# Fitting a minibinder to a putative pterin-4-alpha-carbinolamine dehydratase

How can a small protein cover an oily surface without burying the charges around it unpaired? This site on a putative pterin-4-alpha-carbinolamine dehydratase poses that problem: its helical face exposes aromatic and aliphatic side chains among charged ones, beside a partly acidic strand. All structures and binding effects here come from computer modelling, not measurement.

Target sequence: MTEKLSDETRRTVLQPLLESGWELAEDQDAMHKTFEFDNFVEAFGWMTRVAIWAEKWDHHPEWDNVYKTVNVTLTTHDADGLTTLDAKLARKMDGLYGTEKD

Starting binder, 85 residues: GIDMKNLSDDEIEKLFGKEMKLILKEFKELGIDPKDAKKKVIAAIKKNLKSGAYSEEPGDQGKIPSKTFKEAMKDFKELIKKKKQ

The predicted pose of the binder on its target:
């Protein structure tokens, strides 16, 4: 069972993500990031690449796409907060995004 | 906008071009032969585009559909399960 990040590990796990543009929500243990792409096909392609890993890890983001923008929220509902699964998926999203912009 | 709900398999592959290559690379990284994955990737893209899960322009309420996107991408689950040793 994946558990909510402990206070001790939160800084270590989340700090690199905060530095890459993820933001903690104020009234929910969740984090948000907006990804911008050059066009719809790149946004959709990136979402498809992420979805492959979301299926592998059985952990899916809350997200929406409008044209070339994707809004993402990560949290683990069963843990009522952020877990290592959220951090792992966030790192994958950032890594795949980097290859879209290269 | 553009009518993406009626694209053929060949049109999908051309439209996605570089993105198709990147998508197939993720399957290859999981040990899944890109040739086995391509047909399912095209089918999943067509399902999602047909469902109207995307927005080409900001309309209000371009409601989205992480739920609808997830539904269209369920076919990946079977590919990934078959790779389990």
């Amino acid at each position: 069972m994946t558990e909510k990040l402990s206070d001790e590990t939160r800084r270590t796990v989340l700090q690199p993500l905060l530095e890459s543009g993820w933001e903690l929500a104020e009234d929910q243990d969740a984090m948000h990031k907006t990804f911008e792409f050059d066009n719809f096909v790149e946004a959709f392609g990136w979402m498809t690449r992420v979805a492959i890993w979301a299926e592998k890890w059985d952990h899916h983001p809350e997200w929406d796409n409008v044209y070339k923008t994707v809004n993402v929220t990560l949290t683990t509902h069963d843990a009522d907060g952020l877990t290592t699964l959220d951090a792992k998926l966030a790192r994958k999203m950032d890594g795949l995004y980097g290859t879209e912009k290269d | 906008g553009i009518d993406m709900k009626n694209l053929s398999d060949d049109e999908i592959e051309k439209l996605f071009g570089k993105e198709m290559k990147l998508i197939l690379k993720e399957f290859k990284e999981l040990g899944i032969d890109p040739k086995d994955a391509k047909k399912k990737v095209i089918a999943a893209i067509k399902k999602n585009l047909k469902s109207g899960a995307y927005s080409e322009e900001p309309g209000d309420q371009g409601k989205i559909p992480s739920k609808t996107f997830k539904e269209a991408m369920k076919d990946f689950k079977e590919l990934i399960k078959k790779k389990k040793q």

Every substitution is in the binder. Each variant is made from, and compared with, the best design so far, called the working design.

## The helical face

What do p.Phe27Trp, p.Leu49Phe, p.Ser66Ala and p.Phe76Tyr do together? Predicted affinity decreases sharply. In the starting binder, Phe27 and Phe76 meet target Ile52, Leu49 meets target Phe40, and Ser66 lies against target Trp63. Larger rings may crowd this face, but the variant has no reliable modelled placement to check.

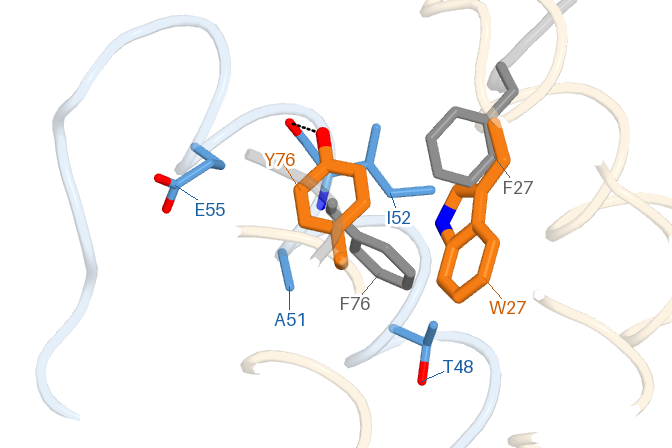
Binder p.Phe76Tyr and p.Phe27Trp near target Thr48, Ala51, Ile52 and Glu55, with old side chains gray, new ones orange and target residues blue. Dashes in these pictures mark polar contacts in a single prediction; the description keeps to bonds found in a majority of the models.

How does the binder take p.Phe16Leu, p.Ile23Leu and p.Ile80Leu? It is far less likely to bind, by the model. Binder Phe16 ordinarily covers target Val41 and Phe44, Ile23 covers target Thr48 and Arg49, and Ile80 reaches target Ile52, Glu55 and Lys56. Leucine keeps all these positions oily, so shape may matter, although the new complex is too uncertain to interpret.

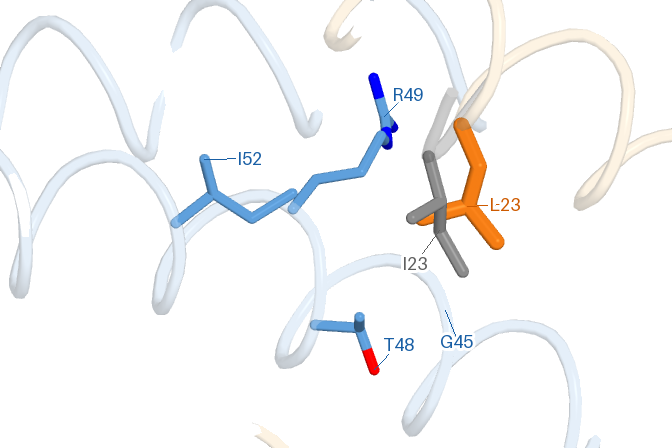
Binder p.Ile23Leu with target Gly45, Thr48, Arg49 and Ile52.

What about p.Phe16Ser, p.Glu56Asp and p.Ile80Lys? Predicted binding is greatly reduced, again without a trustworthy arrangement. Binder Glu56 only grazes target Tyr67, so the likelier cost is replacing the hydrophobic cover at positions 16 and 80 with polar groups. The starting binder remains the working design.

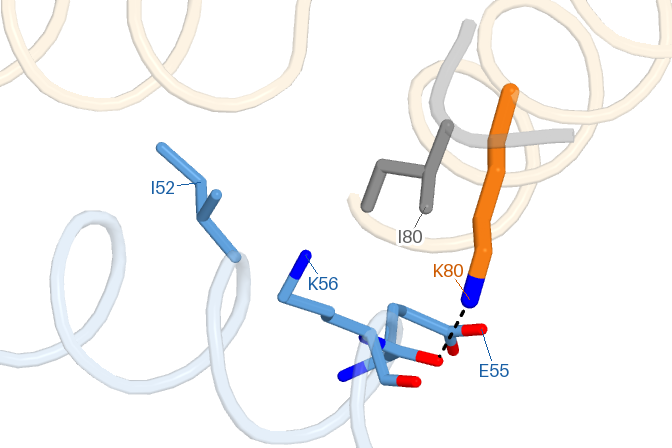
Binder p.Ile80Lys with target Ile52, Glu55 and Lys56.

## Around target Phe44, Arg49 and Trp63

What follows from p.Asn48Tyr, p.Tyr54Ala, p.Gly62Met and p.Met73His? Predicted affinity increases, and this becomes the working design. Binder Tyr48 keeps asparagine's contact with target Phe44, reaches target Phe40 and hydrogen-bonds to target Asn65. His73 trades methionine's contact with target Ala51 for target Phe44 and a hydrogen bond to target Thr48. Binder Ala54 still touches target Phe40, while Met62 stays peripheral. Rings with polar groups plausibly suit this mixed surface, though no substitution is isolated.

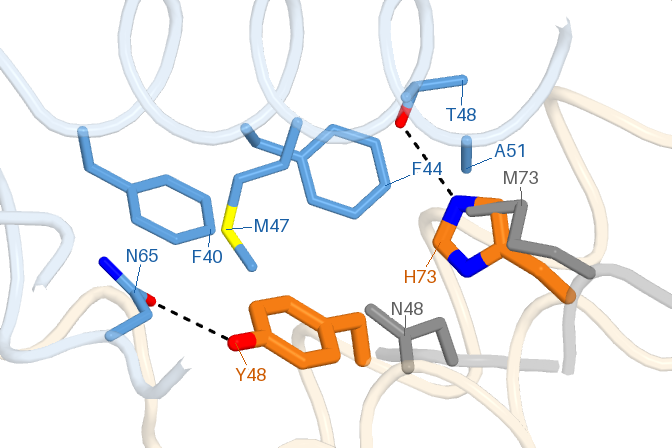
Binder p.Met73His and p.Asn48Tyr with target Phe40, Phe44, Met47, Thr48, Ala51 and Asn65.

How do p.Glu26Asp, p.Lys77Ala and p.Lys84Leu fare? The variant is predicted to bind better, and all three are carried forward. Binder Asp26 retains the salt bridge to target Arg49 but, in this model, loses the hydrogen bond to target Trp53. Ala77 still meets target Glu55, and Leu84 rests against target Lys56 where lysine bonded to its backbone. Removing positive charge near that target lysine may help.

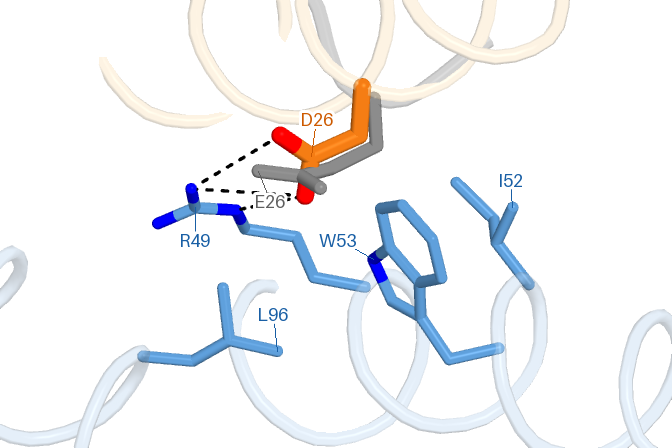
Binder p.Glu26Asp with target Arg49, Ile52, Trp53 and Leu96.

What happens with p.Leu30Ile and p.Phe69Val? Predicted binding is improved, giving a new working design. Binder Ile30 keeps leucine's partners, target Ile52, Trp53 and Lys56. Val69 holds target Met47 and Trp63 but gives up target Phe44 and Ala51, while binder Asp26 regains its bond to target Trp53. A smaller side chain may let the helices settle, but the contacts alone do not explain the gain.

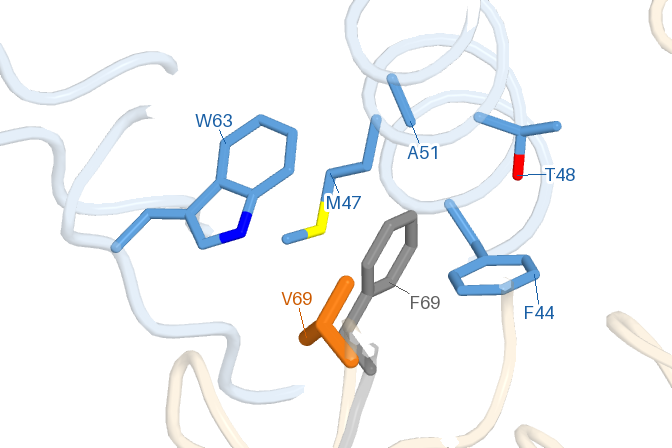
Binder p.Phe69Val with target Phe44, Met47, Thr48, Ala51 and Trp63.

Where do p.Phe27Met and p.Val69Asp lead? Predicted affinity decreases steeply. Binder Met27 still touches target Ile52, but Asp69 loses valine's hold on target Met47 and Trp63. A carboxylate is costly to strip of water, which probably makes it a poor fit for this oily patch.

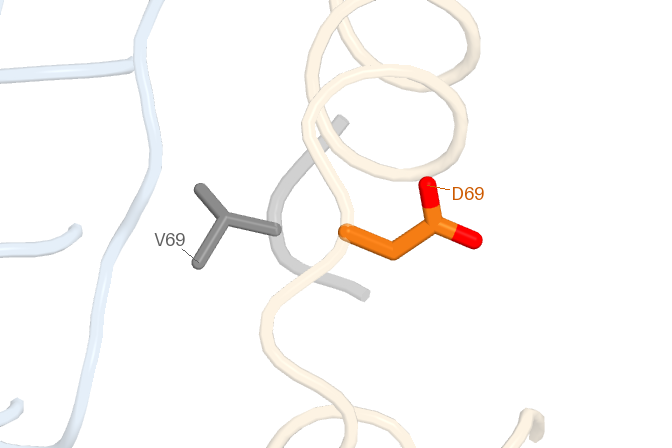
Binder p.Val69Asp, with the old binder laid onto the new pose and no target residue close enough to draw.

What is the effect of p.Ala44Tyr, p.Ala53Val, p.Pro65Leu and p.Ile80Glu? The variant is predicted to bind much worse, and the binder shifts on the target. Its Tyr44 and Leu65, formerly marginal positions, both reach target Phe44, and Tyr44 bonds to target Thr48. However, Val53 loses a backbone hydrogen bond with target Tyr67, and Glu80 leaves target Ile52 and Glu55, perhaps repelled by the latter. The added bulk may displace a better fit.

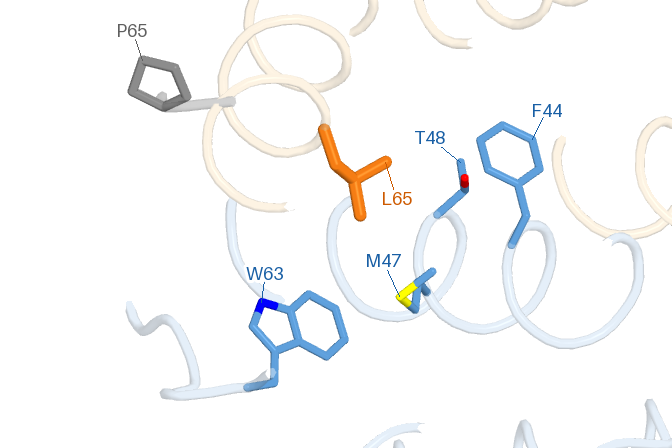
Binder p.Pro65Leu with target Phe44, Met47, Thr48 and Trp63, the old binder laid onto the new pose.

How does the combination of p.Phe16Tyr, p.Tyr48Phe and p.His73Lys compare? By the model, it is much less likely to bind. Binder Tyr16 keeps target Val41 but loses target Phe44. Phe48 still packs but lacks the hydroxyl that bonded to target Asn65, and Lys73 forfeits histidine's packing and its bond to target Thr48. Losing these polar links may account for part of the drop.

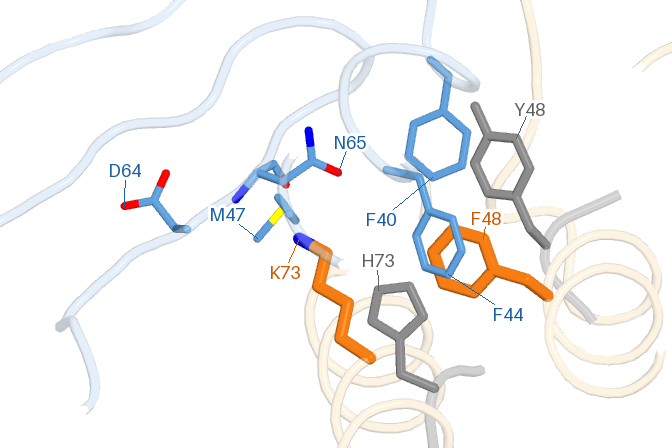
Binder p.His73Lys and p.Tyr48Phe with target Phe40, Phe44, Met47, Asp64 and Asn65, the old binder laid onto the new pose.

What comes of p.Ile45Met, p.Pro65Thr, p.Ser66Gln and p.Val69Leu? Predicted affinity increases, and the working design takes all four. Binder Leu69 adds target Phe44 to valine's partners, and Gln66 lies against target Glu62 and Trp63 while keeping serine's bonds to the Trp63 backbone. Met45 stays on target Phe44, and Thr65 remains marginal. Leucine may offer a useful size between valine and phenylalanine, though it cannot take sole credit.

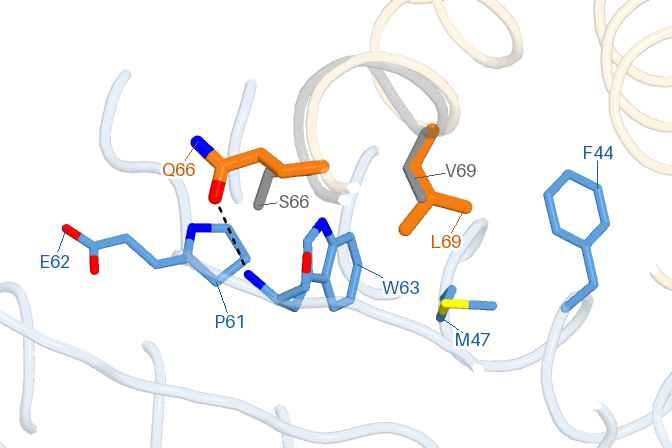
Binder p.Ser66Gln and p.Val69Leu with target Phe44, Met47, Pro61, Glu62 and Trp63.

What if p.Phe27Arg accompanies p.Tyr48Phe? Predicted binding is strongly reduced, and the model finds no dependable placement. Arginine brings charge to a position that covered target Ile52, and phenylalanine cannot bond to target Asn65. Either could be responsible.

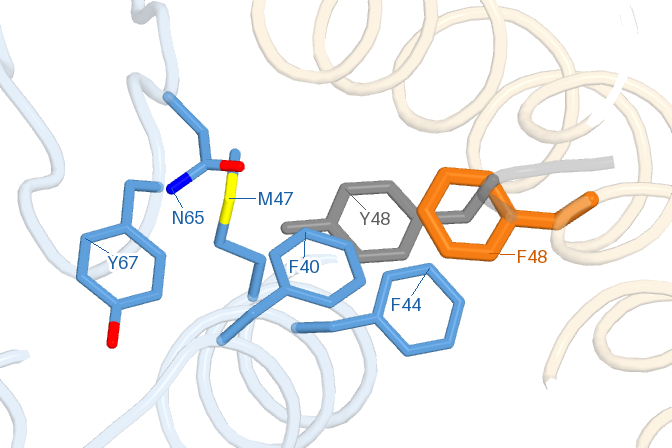
Binder p.Tyr48Phe with target Phe40, Phe44, Met47, Asn65 and Tyr67.

## The polar borders of the helical face

How do p.Glu19Asp, p.Leu22Ile, p.Met45Glu and p.Ile80Leu affect the complex? The binder is predicted to bind worse. Its shorter Asp19 withdraws from the like charge of target Glu42, but also loses packing there and on target Val41. The other positions keep their partners, although Glu45 now sets a charge against target Phe44. That mismatch may contribute, as may binder Asp26 losing its bond to target Trp53.

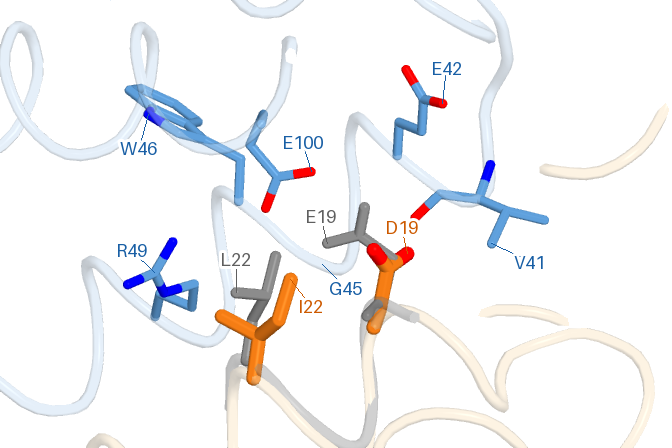
Binder p.Glu19Asp and p.Leu22Ile with target Val41, Glu42, Gly45, Trp46, Arg49 and Glu100.

What results from p.Lys18Leu, p.Gln66Arg, p.Ile80Phe and p.Lys81Arg? Predicted affinity decreases markedly. Binder Arg66 gains a salt bridge to target Glu62 but drops one of glutamine's bonds to the target Trp63 backbone. Phe80 adds target Lys56, while Arg81 leaves target Glu55 and Leu18 makes no lasting contact. Binder Leu69 also loses target Phe44, hinting at disturbed packing that the new charge pair cannot offset.

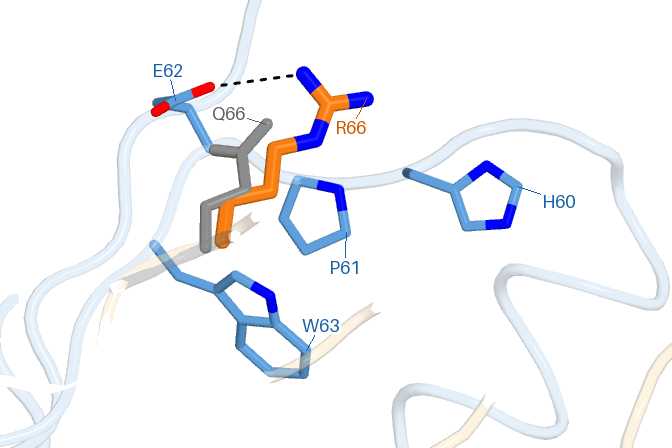
Binder p.Gln66Arg with target His60, Pro61, Glu62 and Trp63.

What does the model make of p.Glu19Arg, p.Ala53Phe, p.Gln61Glu and p.Leu69Lys? It finds the variant far less likely to bind. Binder Arg19 turns a like-charge pairing with target Glu42 into a salt bridge, but leaves target Val41 and Gly45. Lys69 abandons target Phe44 and Trp63 for target Asp64 and Asn65, Glu61 loses target Tyr67, and Phe53 finds no stable partner. As with aspartate, charge at position 69 seems unsuited to the patch.

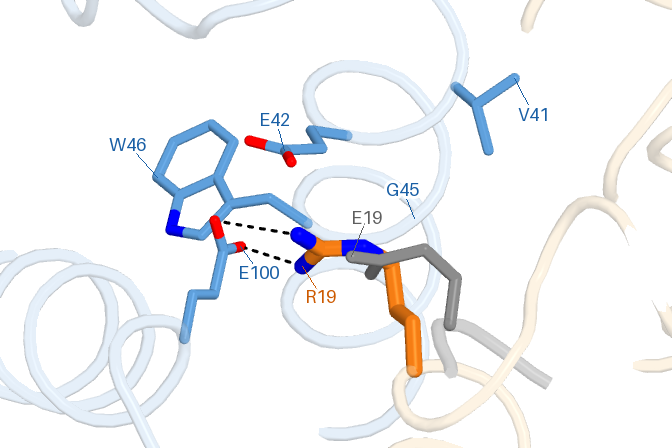
Binder p.Glu19Arg with target Val41, Glu42, Gly45, Trp46 and Glu100.

And p.Glu29Arg with p.His73Asn? Predicted binding is reduced. Binder Arg29 touches target Trp53 just as glutamate does, whereas Asn73 only brushes target Ala51, losing target Phe44 and the bond to target Thr48. Polarity without histidine's ring and reach appears insufficient.

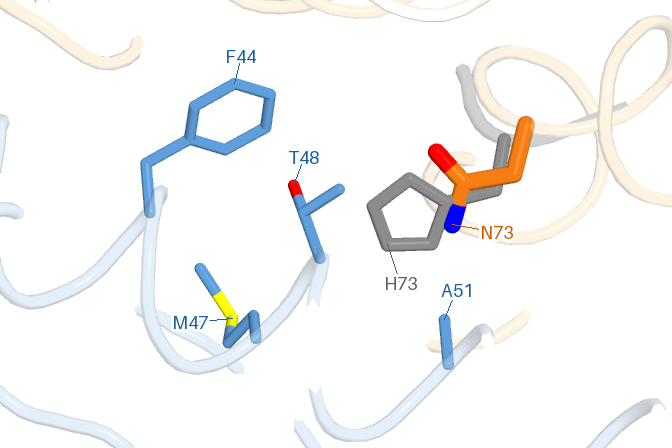
Binder p.His73Asn with target Phe44, Met47, Thr48 and Ala51.

## The edge of the strand

What changes with p.Lys63Gln and p.Ile64Asn? Predicted affinity decreases. Binder Gln63 keeps target Val66 but loses the salt bridge to target Asp64. Asn64 preserves the backbone pairing with target Asn65, exchanging packing for another hydrogen bond. That exchange probably does not repay the lost charge pair.

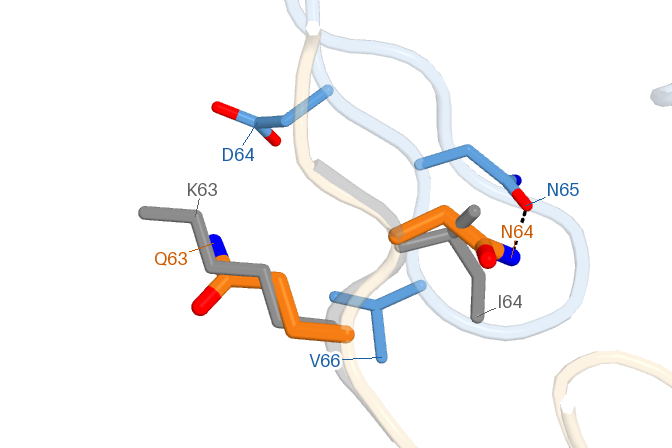
Binder p.Lys63Gln and p.Ile64Asn with target Asp64, Asn65 and Val66.

How do p.Leu49Phe, p.Lys63His, p.Thr65Asp and p.Lys81Asp perform? This variant is predicted to bind worse than the working design. Binder His63 offers target Asp64 a hydrogen bond in place of the salt bridge, and Asp81 sets like charge beside target Glu55. Phe49 stays on target Phe40 and Asp65 remains peripheral, while binder Gln66 loses its backbone pairing with target Trp63. A poorer charge match is a plausible cause.

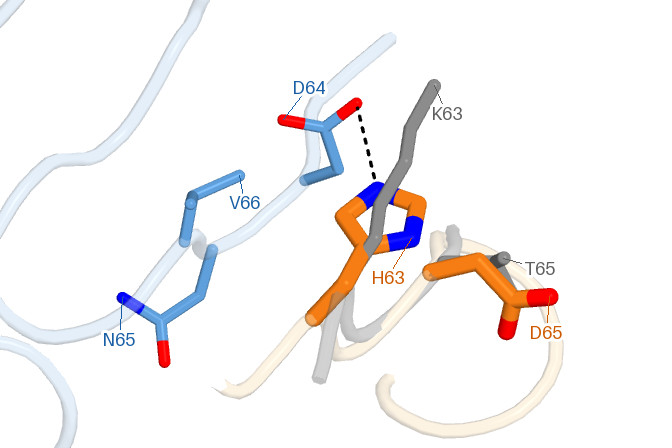
Binder p.Lys63His and p.Thr65Asp with target Asp64, Asn65 and Val66.

## The whole interface

The best design overall is the working design completed by p.Ile45Met, p.Pro65Thr, p.Ser66Gln and p.Val69Leu. Its interface is modelled with confidence, and it is predicted to bind far better than the starting binder.

Final sequence: GIDMKNLSDDEIEKLFGKEMKLILKDFKEIGIDPKDAKKKVIAAMKKYLKSGAASEEPGDQMKITQKTLKEAHKDFAELIKKKLQ

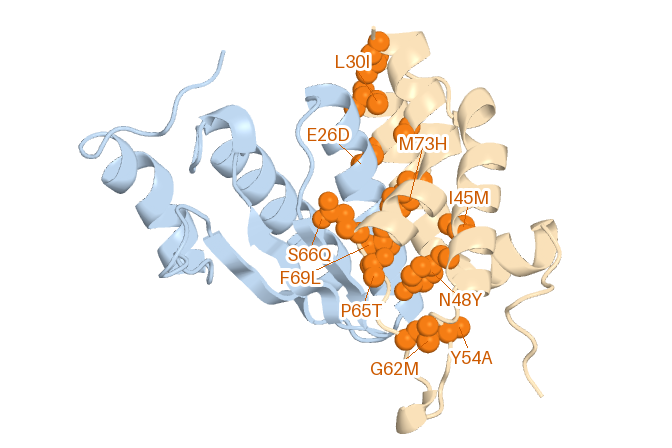
The whole final complex, with the target pale blue, the binder pale orange and side chains that differ from the start shown as orange spheres.

What does this target want from a binder? Because substitutions come in groups, each preference is an inference. The predictions favor well-fitted hydrophobic cover: binder Phe16 and Met45 on target Phe44, Ile23 on target Thr48, and Phe27, Ile30, Phe76 and Ile80 around target Ile52. Position 69 suits an aliphatic side chain against target Met47 and Trp63. Binder Tyr48 and His73 supply rings that both pack and hydrogen-bond, to target Asn65 and Thr48 respectively.

At the borders, the predictions favor an acid at binder position 26 for target Arg49, lysine at 63 for target Asp64, and backbone pairing from positions 64 and 66 to the target strand. They disfavor charge at binder positions 27, 45, 69 and 80, acids beside target Glu55, and new salt bridges or bulk gained at the expense of existing packing.